A nanobody against archaeal signal recognition particle 19 kDa protein

Our starting design is a nanobody that sets all three CDR loops against a largely helical face of its target, the archaeal signal recognition particle 19 kDa protein. The poses and effects we discuss come from structure prediction, and real binding may differ.

The target: MPDKSKIVIWPIYFDAARSRDEGRMVSREYAINEPNLDMIITASIKSGLKPEIEREKKHPKTWHKPEAAGRILVAKKGSKSATLKKIAGSLKMKYKKQATGKRG

The starting nanobody, numbered sequentially and not by an antibody scheme: DVQLQESGGGLVQAGGSLRLSCAASGSLLDMITVGWWRQAPGKEREFVARIIGGELTELADSVKGRFTISIDSAENTLALQMNRLKPEDTAVYYCFARDFGKYWGQGTQVTVSS

Predicted starting complex, target first:
């Protein structure tokens, strides 16, 4: 059965240190420092999603960074963008002070 | 800031059972990840079991079917039930928790005699 009803979510989608060309898929306002798979799993659960975990998958842009390995599959909740924002919202309260990186 | 303290380690015969417990100063259910890692002499620390988002459990292949991980929310403790123990399970077992920092316990020795 085709998996078109599921989306693939990688930790780099939320990485504040990456440009969109480098794989970030949320605005920097919603991004966090050094996202790892367990953060994304936890955030998806707290967002009411049922993540399907694939720890051994490697994104082409992060294959050299073992700490960024792995992805999840979730059913869409609206558009992919809306689903990503929901997950990012679950993350950002605790990472707000780290992710903003004030330039003093 | 989360303090973790293991208990329940000891000497046990092969085939026996042992239950490890880890008391935490902060809410285990609110952690990103809680779990157990172990280190045998001369080896690197290795993953044993974890609970992610308070809900999803994962076990290392070498312990599946023998070990069970759980959170007792009333006591705010993390437990590792270890059944059908083998000599290769001998190690120091470390409680681990992660929110935005990483927190480790001091470790408890488990020794499985043949």
């Amino acid at each position: 059965m085709p998996d078109k009803s599921k989306i693939v979510i990688w930790p780099i989608y939320f990485d504040a240190a990456r440009s969109r060309d480098e794989g970030r898929m949320v605005s920097r306002e919603y991004a966090i420092n050094e996202p790892n798979l367990d953060m994304i799993i936890t955030a998806s659960i707290k967002s009411g999603l049922k993540p399907e975990i694939e720890r051994e998958k490697k994104h082409p842009k992060t294959w050299h960074k073992p700490e960024a390995a792995g992805r999840i599959l979730v059913a869409k909740k609206g558009s992919k963008s809306a689903t990503l924002k929901k997950i990012a919202g679950s993350l950002k309260m605790k990472y707000k002070k780290q992710a903003t990186g004030k330039r003093g | 800031d989360v303090q973790l303290q293991e208990s329940g380690g000891g000497l046990v015969q092969a085939g026996g059972s042992l239950r490890l417990s880890c008391a935490a100063s902060g809410s285990l259910l609110d952690m990103i990840t809680v779990g157990w890692w172990r280190q045998a002499p001369g080896k690197e620390r290795e993953f044993v079991a974890r609970i992610i988002g308070g809900e999803l459990t994962e076990l290392a292949d070498s312990v599946k079917g023998r070990f069970t991980i759980s959170i007792d929310s009333a006591e705010n403790t993390l437990a590792l039930q270890m059944n059908r123990l083998k000599p290769e399970d001998t190690a120091v077992y470390y409680c681990f928790a992660r929110d935005f920092g990483k927190y480790w316990g001091q470790g408890t020795q488990v020794t499985v005699s043949s």

In CDR1, Ile32 and Thr33 meet the target helix bearing Asp38, Met39 and Thr42. CDR2 lies along the same helix and extends to the target's Ile53 and Arg55. In CDR3, Asp99 and Phe100 reach Lys94 and Tyr95 on another target helix. Every substitution is in the nanobody, and each step is compared with the reference, the best design so far.

We begin with valine in place of Gly53, whose backbone hydrogen-bonds to the target's Thr42, and lysine in place of Arg98, which grazes the target's Asn36. The pair is predicted to diminish binding sharply. No reliable pose emerges, and we cannot separate the two effects.

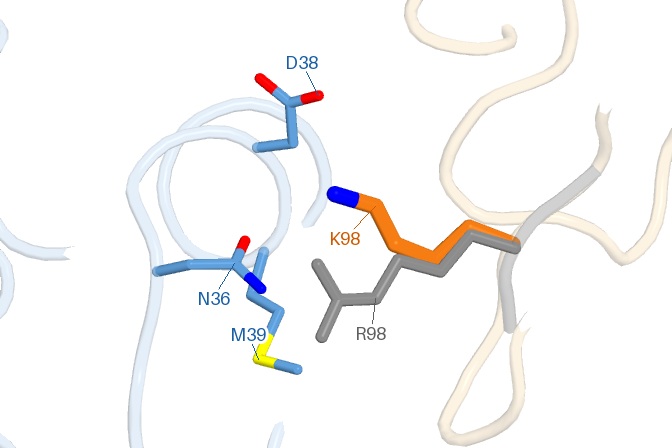
Lysine in place of Arg98, overlaid on the earlier pose near Asn36, Asp38 and Met39, with the old side chain gray, the new one orange and target residues blue. Only one of the repeated predictions is pictured each time, with dashes for its possible hydrogen bonds; the discussion ignores those that don't recur across predictions.

Next comes threonine in place of Ile52, which rests against the target's Asp38 and Ile41. Predicted binding is essentially unchanged, so we keep the reference. Threonine touches the same residues, suggesting that a smaller branched side chain suffices.

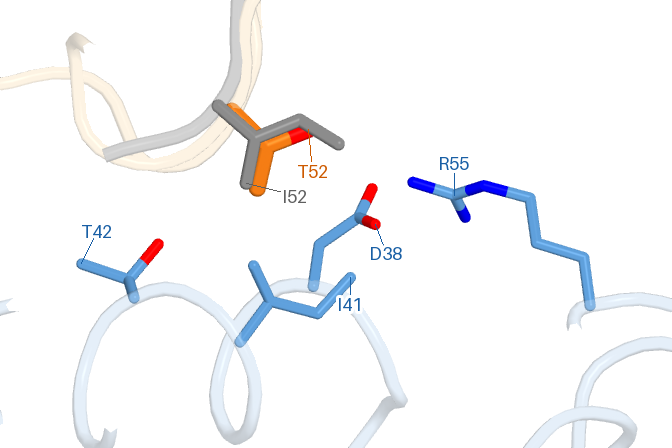
Threonine in place of Ile52, with the target's Asp38, Ile41, Thr42 and Arg55.

Now we put leucine in place of Glu58, which forms a salt bridge with the target's Arg55. Predicted binding is about the same, and glutamate stays. Leucine still lies against Arg55, while the nanobody's Arg50 gains a salt bridge to the target's Asp38, perhaps offsetting the lost one.

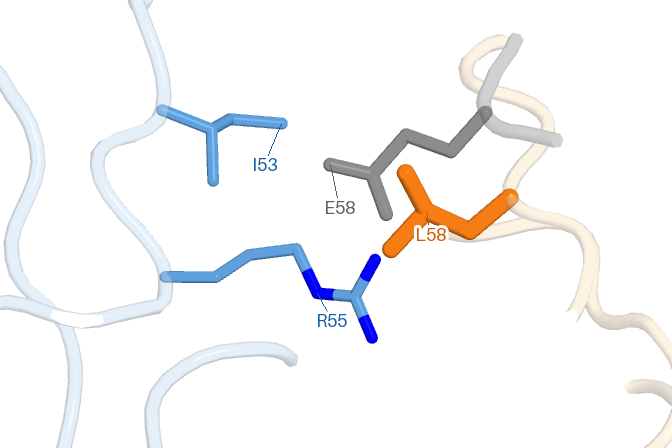
Leucine in place of Glu58, with the target's Ile53 and Arg55.

This step combines alanine in place of Ile32, which contacts the target's Asp38, Met39 and Thr42, with methionine in place of Phe100, which leans on the target's Tyr95. Together they are predicted to boost binding, and become part of the reference. Alanine keeps the old contacts, methionine adds the target's Met39, and Asp99 gains a hydrogen bond to Tyr95. A smaller residue and a more flexible one may let the loops settle, though neither earns the credit alone.

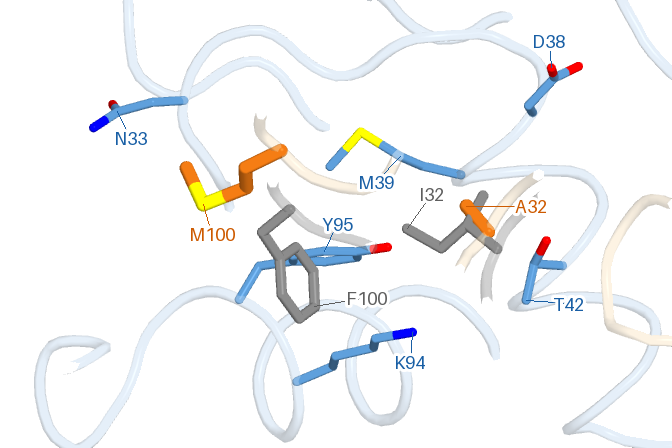
Alanine in place of Ile32 and methionine in place of Phe100, with the target's Asn33, Asp38, Met39, Thr42, Lys94 and Tyr95.

Consider glutamine in place of Gly53, the backbone partner of the target's Thr42. This design is predicted to bind far worse, and has no dependable pose. Glycine may allow a close approach or a backbone turn that a side chain obstructs.

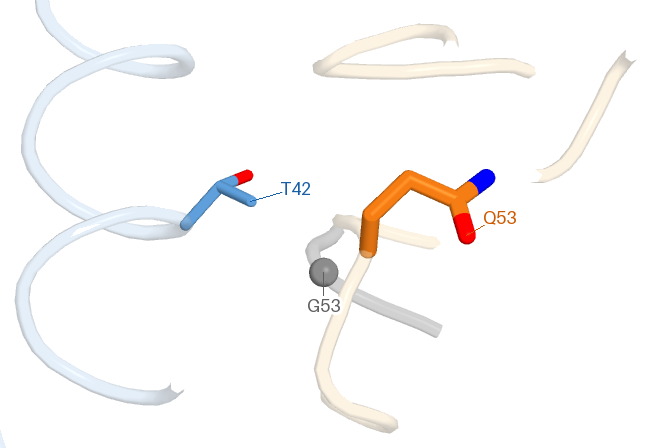
Glutamine in place of Gly53, with the target's Thr42.

We try histidine in place of Ala32, which sits against the target's Asp38 and Met39 and bonds through its backbone to Thr42. Predicted binding is reduced. The ring reaches the target's Tyr95, but Asp99 loses its hold on both Lys94 and Tyr95, so the extra bulk probably displaces CDR3.

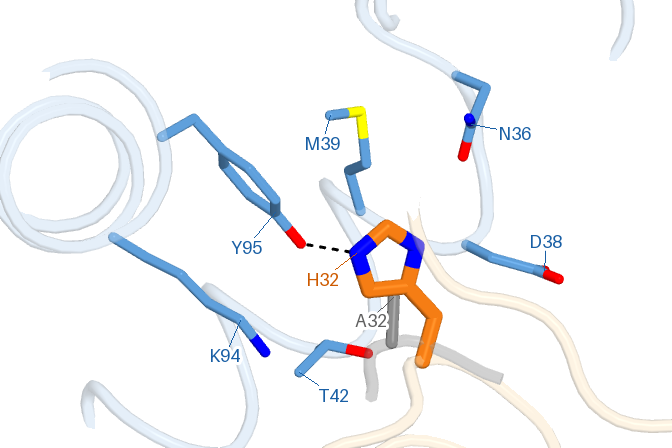
Histidine in place of Ala32, with the target's Asn36, Asp38, Met39, Thr42, Lys94 and Tyr95.

At the same spot on the helix, we put methionine in place of Ala32. The result is inferior by the score. Methionine also reaches Tyr95, while Gly53 loses its bond to the target's Thr42, and Thr33 and Arg98 lose packing. Again, a large side chain seems to gain contact at its neighbors' expense.

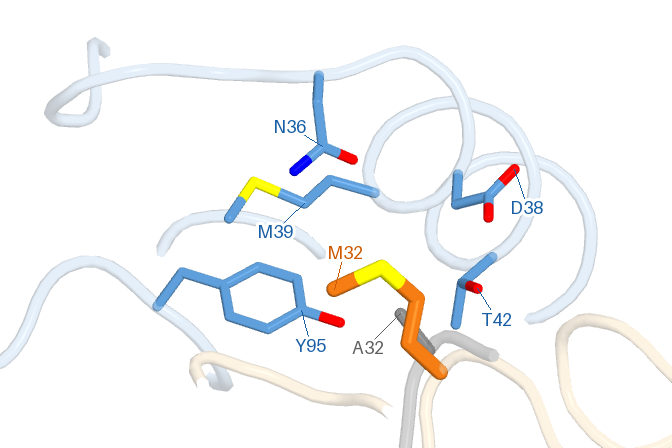
Methionine in place of Ala32, with the target's Asn36, Asp38, Met39, Thr42 and Tyr95.

We return to threonine in place of Ile52, against the target's Asp38 and Ile41, now with Ala32 and Met100 present. Predicted binding is improved, and this becomes the reference. The contacts stay the same and do not explain the gain. A hydroxyl may suit the nearby aspartate, but the earlier neutral result suggests that context matters.

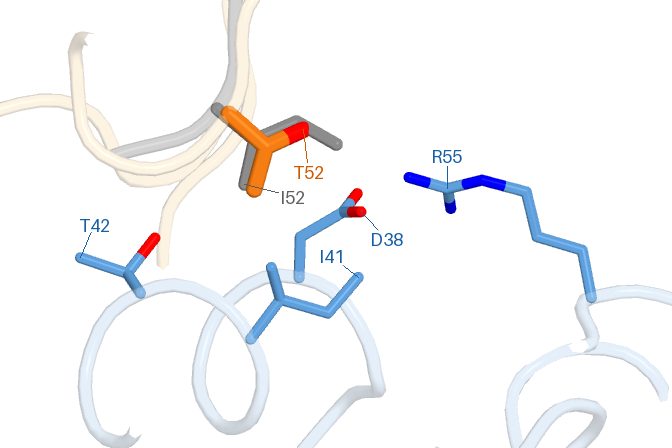
Threonine in place of Ile52, with the target's Asp38, Ile41, Thr42 and Arg55.

Here we have methionine in place of Arg50, which lies against the target's like-charged Arg55, and leucine in place of Gly53, beside the target's Thr42. The combination is predicted to bind much worse. No convincing pose is found; losing glycine could account for that, so we learn little about methionine.

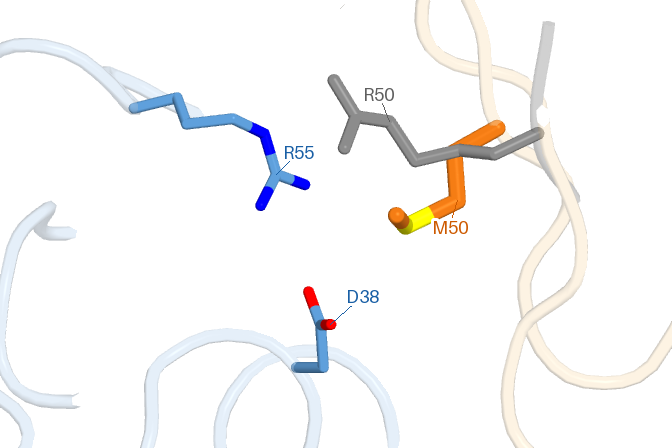
Methionine in place of Arg50, with the target's Asp38 and Arg55.

Now take glutamate in place of Arg50, reversing the charge next to the target's Arg55. Predicted binding is greatly reduced, with no trustworthy pose. We might expect opposite charges to help, but the target's Asp38 and the nanobody's Glu58 are also nearby, and arginine may balance them.

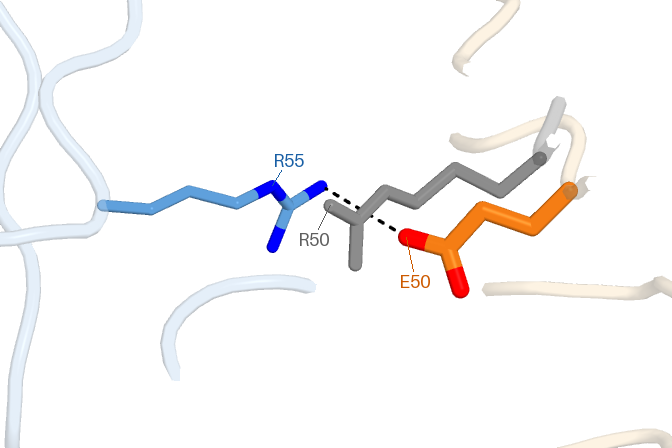
Glutamate in place of Arg50, with the target's Arg55.

In CDR3, we put threonine in place of Arg98, which now rests on the target's Asn36. This is predicted to diminish binding. Threonine only brushes the target's Asp38, and Ala32 loses contact with Met39. The short side chain probably cannot cover the surface that arginine reaches.

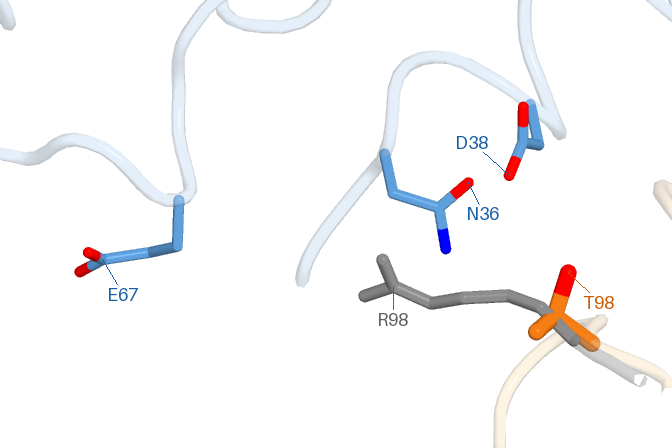
Threonine in place of Arg98, with the target's Asn36, Asp38 and Glu67.

Next is glutamate in place of Asp99, which forms a salt bridge with the target's Lys94 and hydrogen bonds with Asn36 and Tyr95. The variant is predicted to bind worse. All those contacts survive, leaving the loss unexplained, though a longer side chain may hold them less comfortably.

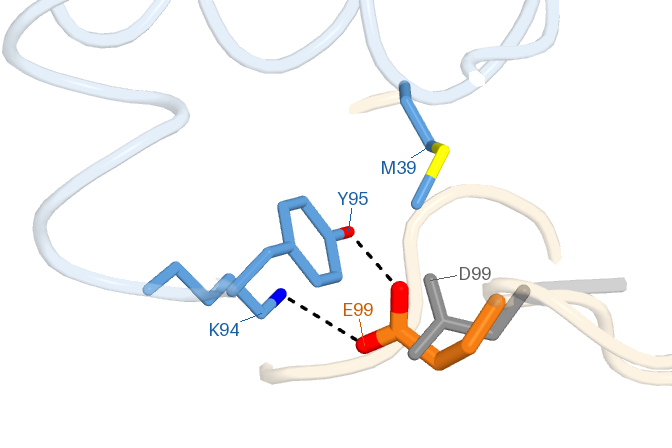
Glutamate in place of Asp99, with the target's Met39, Lys94 and Tyr95.

We pair asparagine in place of Gly53, at the target's Thr42, with glutamine in place of Glu58, the salt-bridge partner of Arg55. The design is far inferior by the score. Asparagine touches the target's Thr42, Ile45 and Lys46, but the backbone bond disappears and Ala32, Thr52 and Glu55 lose packing. Glutamine keeps a hydrogen bond to Arg55. Crowding at position 53 is plausible, although either substitution may contribute.

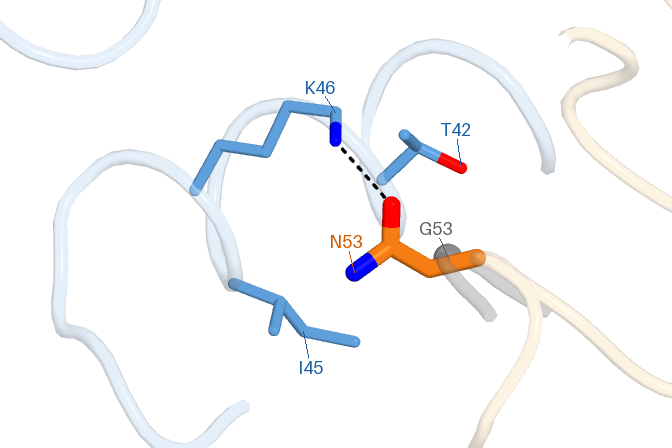
Asparagine in place of Gly53, with the target's Thr42, Ile45 and Lys46.

The same positions, facing the target's Thr42 and Arg55, now receive tyrosine in place of Gly53 and aspartate in place of Glu58. Predicted binding is severely reduced, and the pose is uncertain. That fits the other glycine replacements, but aspartate's share is unknown.

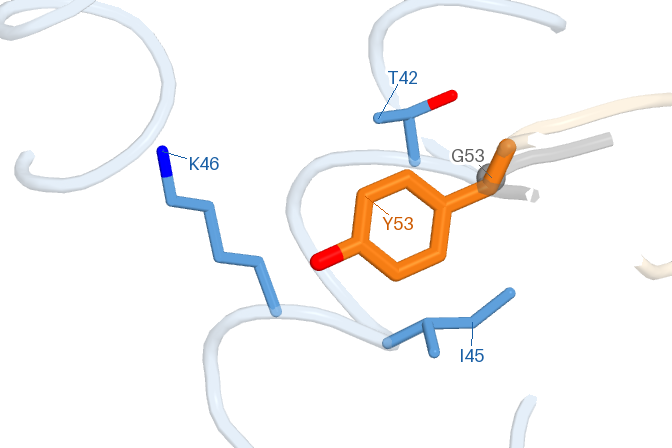
Tyrosine in place of Gly53, with the target's Thr42, Ile45 and Lys46.

In CDR1, we try leucine in place of Met31, which hardly meets the target's Lys94. This is predicted to boost binding, and we adopt it as the reference. Leucine is just as peripheral, while Arg98 gains packing on the target's Asp38 and Ala32 loses it on Met39. The benefit may be indirect, through the shape of the loop.

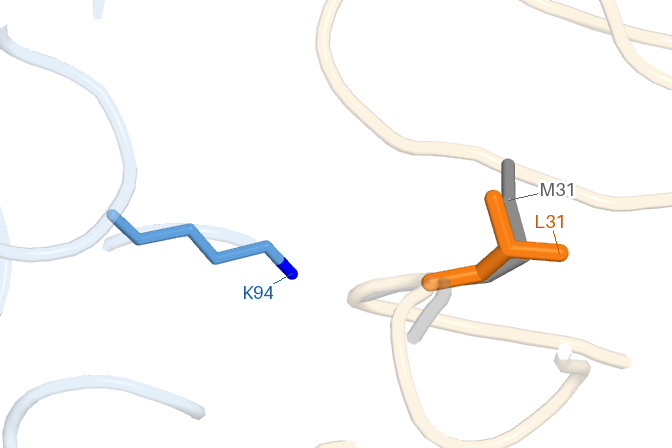
Leucine in place of Met31, with the target's Lys94.

Beside it, we put glycine in place of Asp30, whose backbone hydrogen-bonds to the target's Lys94. Predicted binding is effectively unchanged, and aspartate stays. The bond persists, presumably because it needs no side chain.

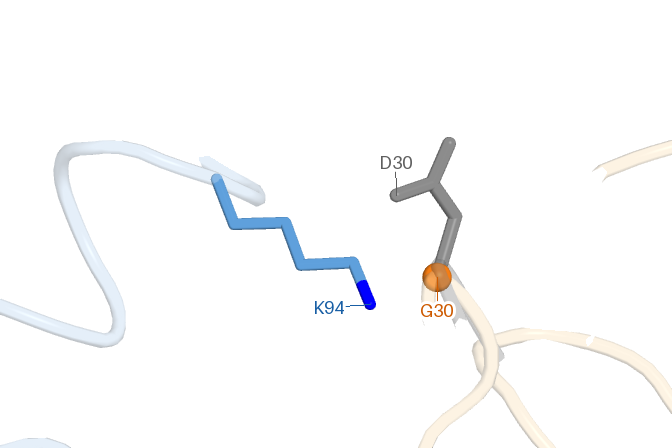
Glycine in place of Asp30, with the target's Lys94.

Now come asparagine in place of Thr33, which hydrogen-bonds to and lies against the target's Asp38, and glutamine in place of Glu58, opposite Arg55. Together they are predicted to diminish binding greatly. Asparagine keeps its contacts, but glutamine scarcely reaches Arg55, and Arg98 leaves Asp38. Since leucine was tolerated at position 58 earlier, the lost salt bridge may not be the whole explanation.

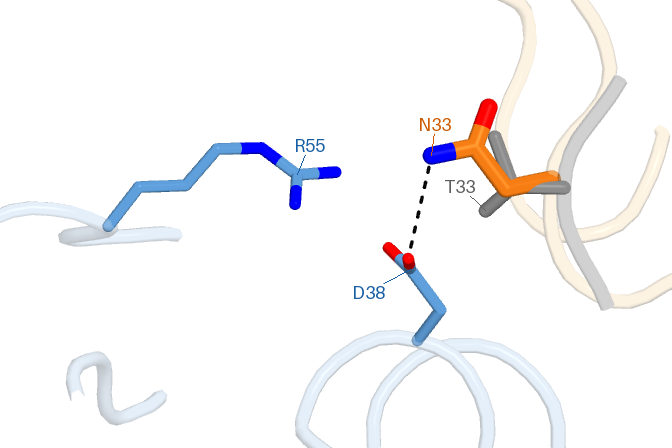
Asparagine in place of Thr33, with the target's Asp38 and Arg55.

We put glycine in place of Leu56, which nestles against the target's Ile45 and Ile53. This design is predicted to bind far worse. Glycine only skims Ile45, probably leaving a hydrophobic patch uncovered, and new contacts with the target's Arg55 do not compensate.

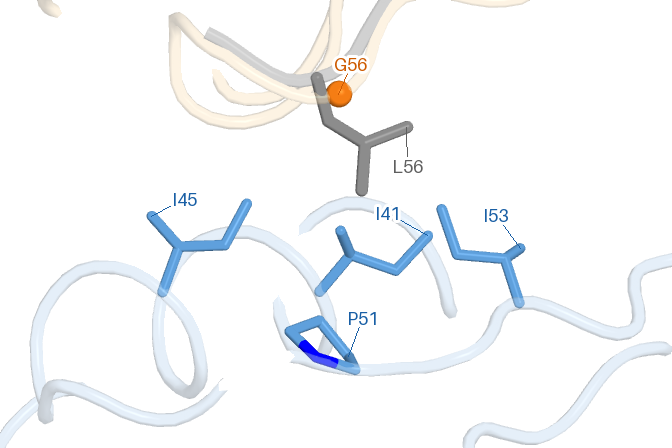
Glycine in place of Leu56, with the target's Ile41, Ile45, Pro51 and Ile53.

Then we take valine in place of Glu55, which lies on the target's Ile45, and tyrosine in place of Arg98, which covers Asn36 and Asp38. The pair is inferior by the score. Both keep their packing, and tyrosine adds a hydrogen bond to Asn36. Losing a positive charge near Asp38 might matter, but neither substitution is isolated.

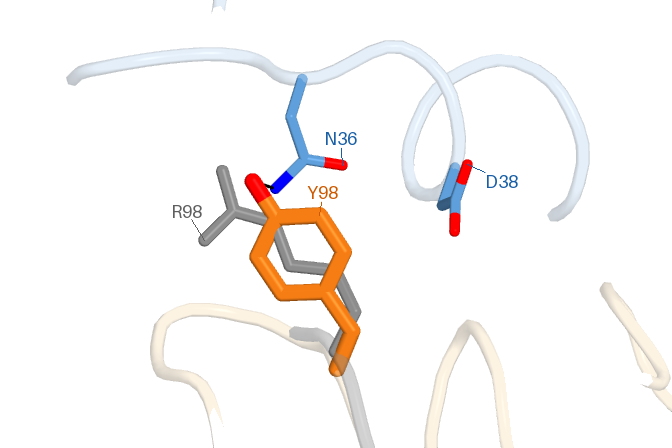
Tyrosine in place of Arg98, with the target's Asn36 and Asp38.

The best design therefore carries Leu31, Ala32, Thr52 and Met100. It is predicted to bind far better than the start, with a confidently modelled interface.

Its sequence: DVQLQESGGGLVQAGGSLRLSCAASGSLLDLATVGWWRQAPGKEREFVARITGGELTELADSVKGRFTISIDSAENTLALQMNRLKPEDTAVYYCFARDMGKYWGQGTQVTVSS

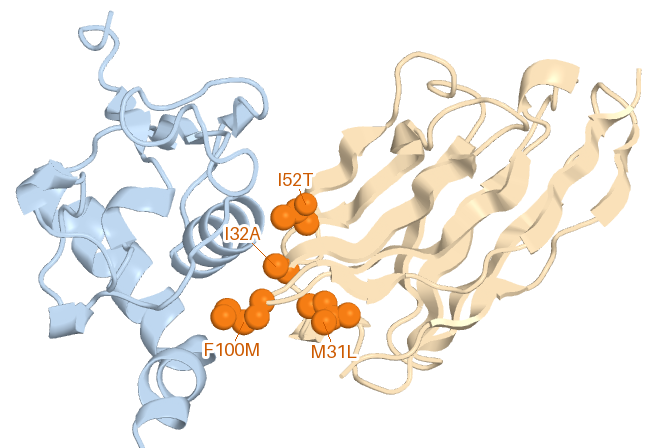
The final complex, with the target pale blue, the nanobody pale orange and the side chains that differ from the start as orange spheres.

What does this target want? Along its Asp38 to Thr42 helix, the predictions favor compact nanobody residues: alanine at 32, threonine at 33 and 52, and above all glycine at 53. They favor leucine at 56 over the target's Ile45 and Ile53, and leucine at 31 at the edge. In CDR3, the preferred combination is arginine at 98 against Asn36 and Asp38, a short aspartate at 99 for Lys94 and Tyr95, and methionine at 100 spanning Met39 and Tyr95. Near the target's Arg55, they favor keeping arginine at 50, while 58 can take glutamate or, in the starting design, leucine. They argue against a side chain at 53, bulk at 32, a negative charge at 50, and trimming the side chains at 56 or 98.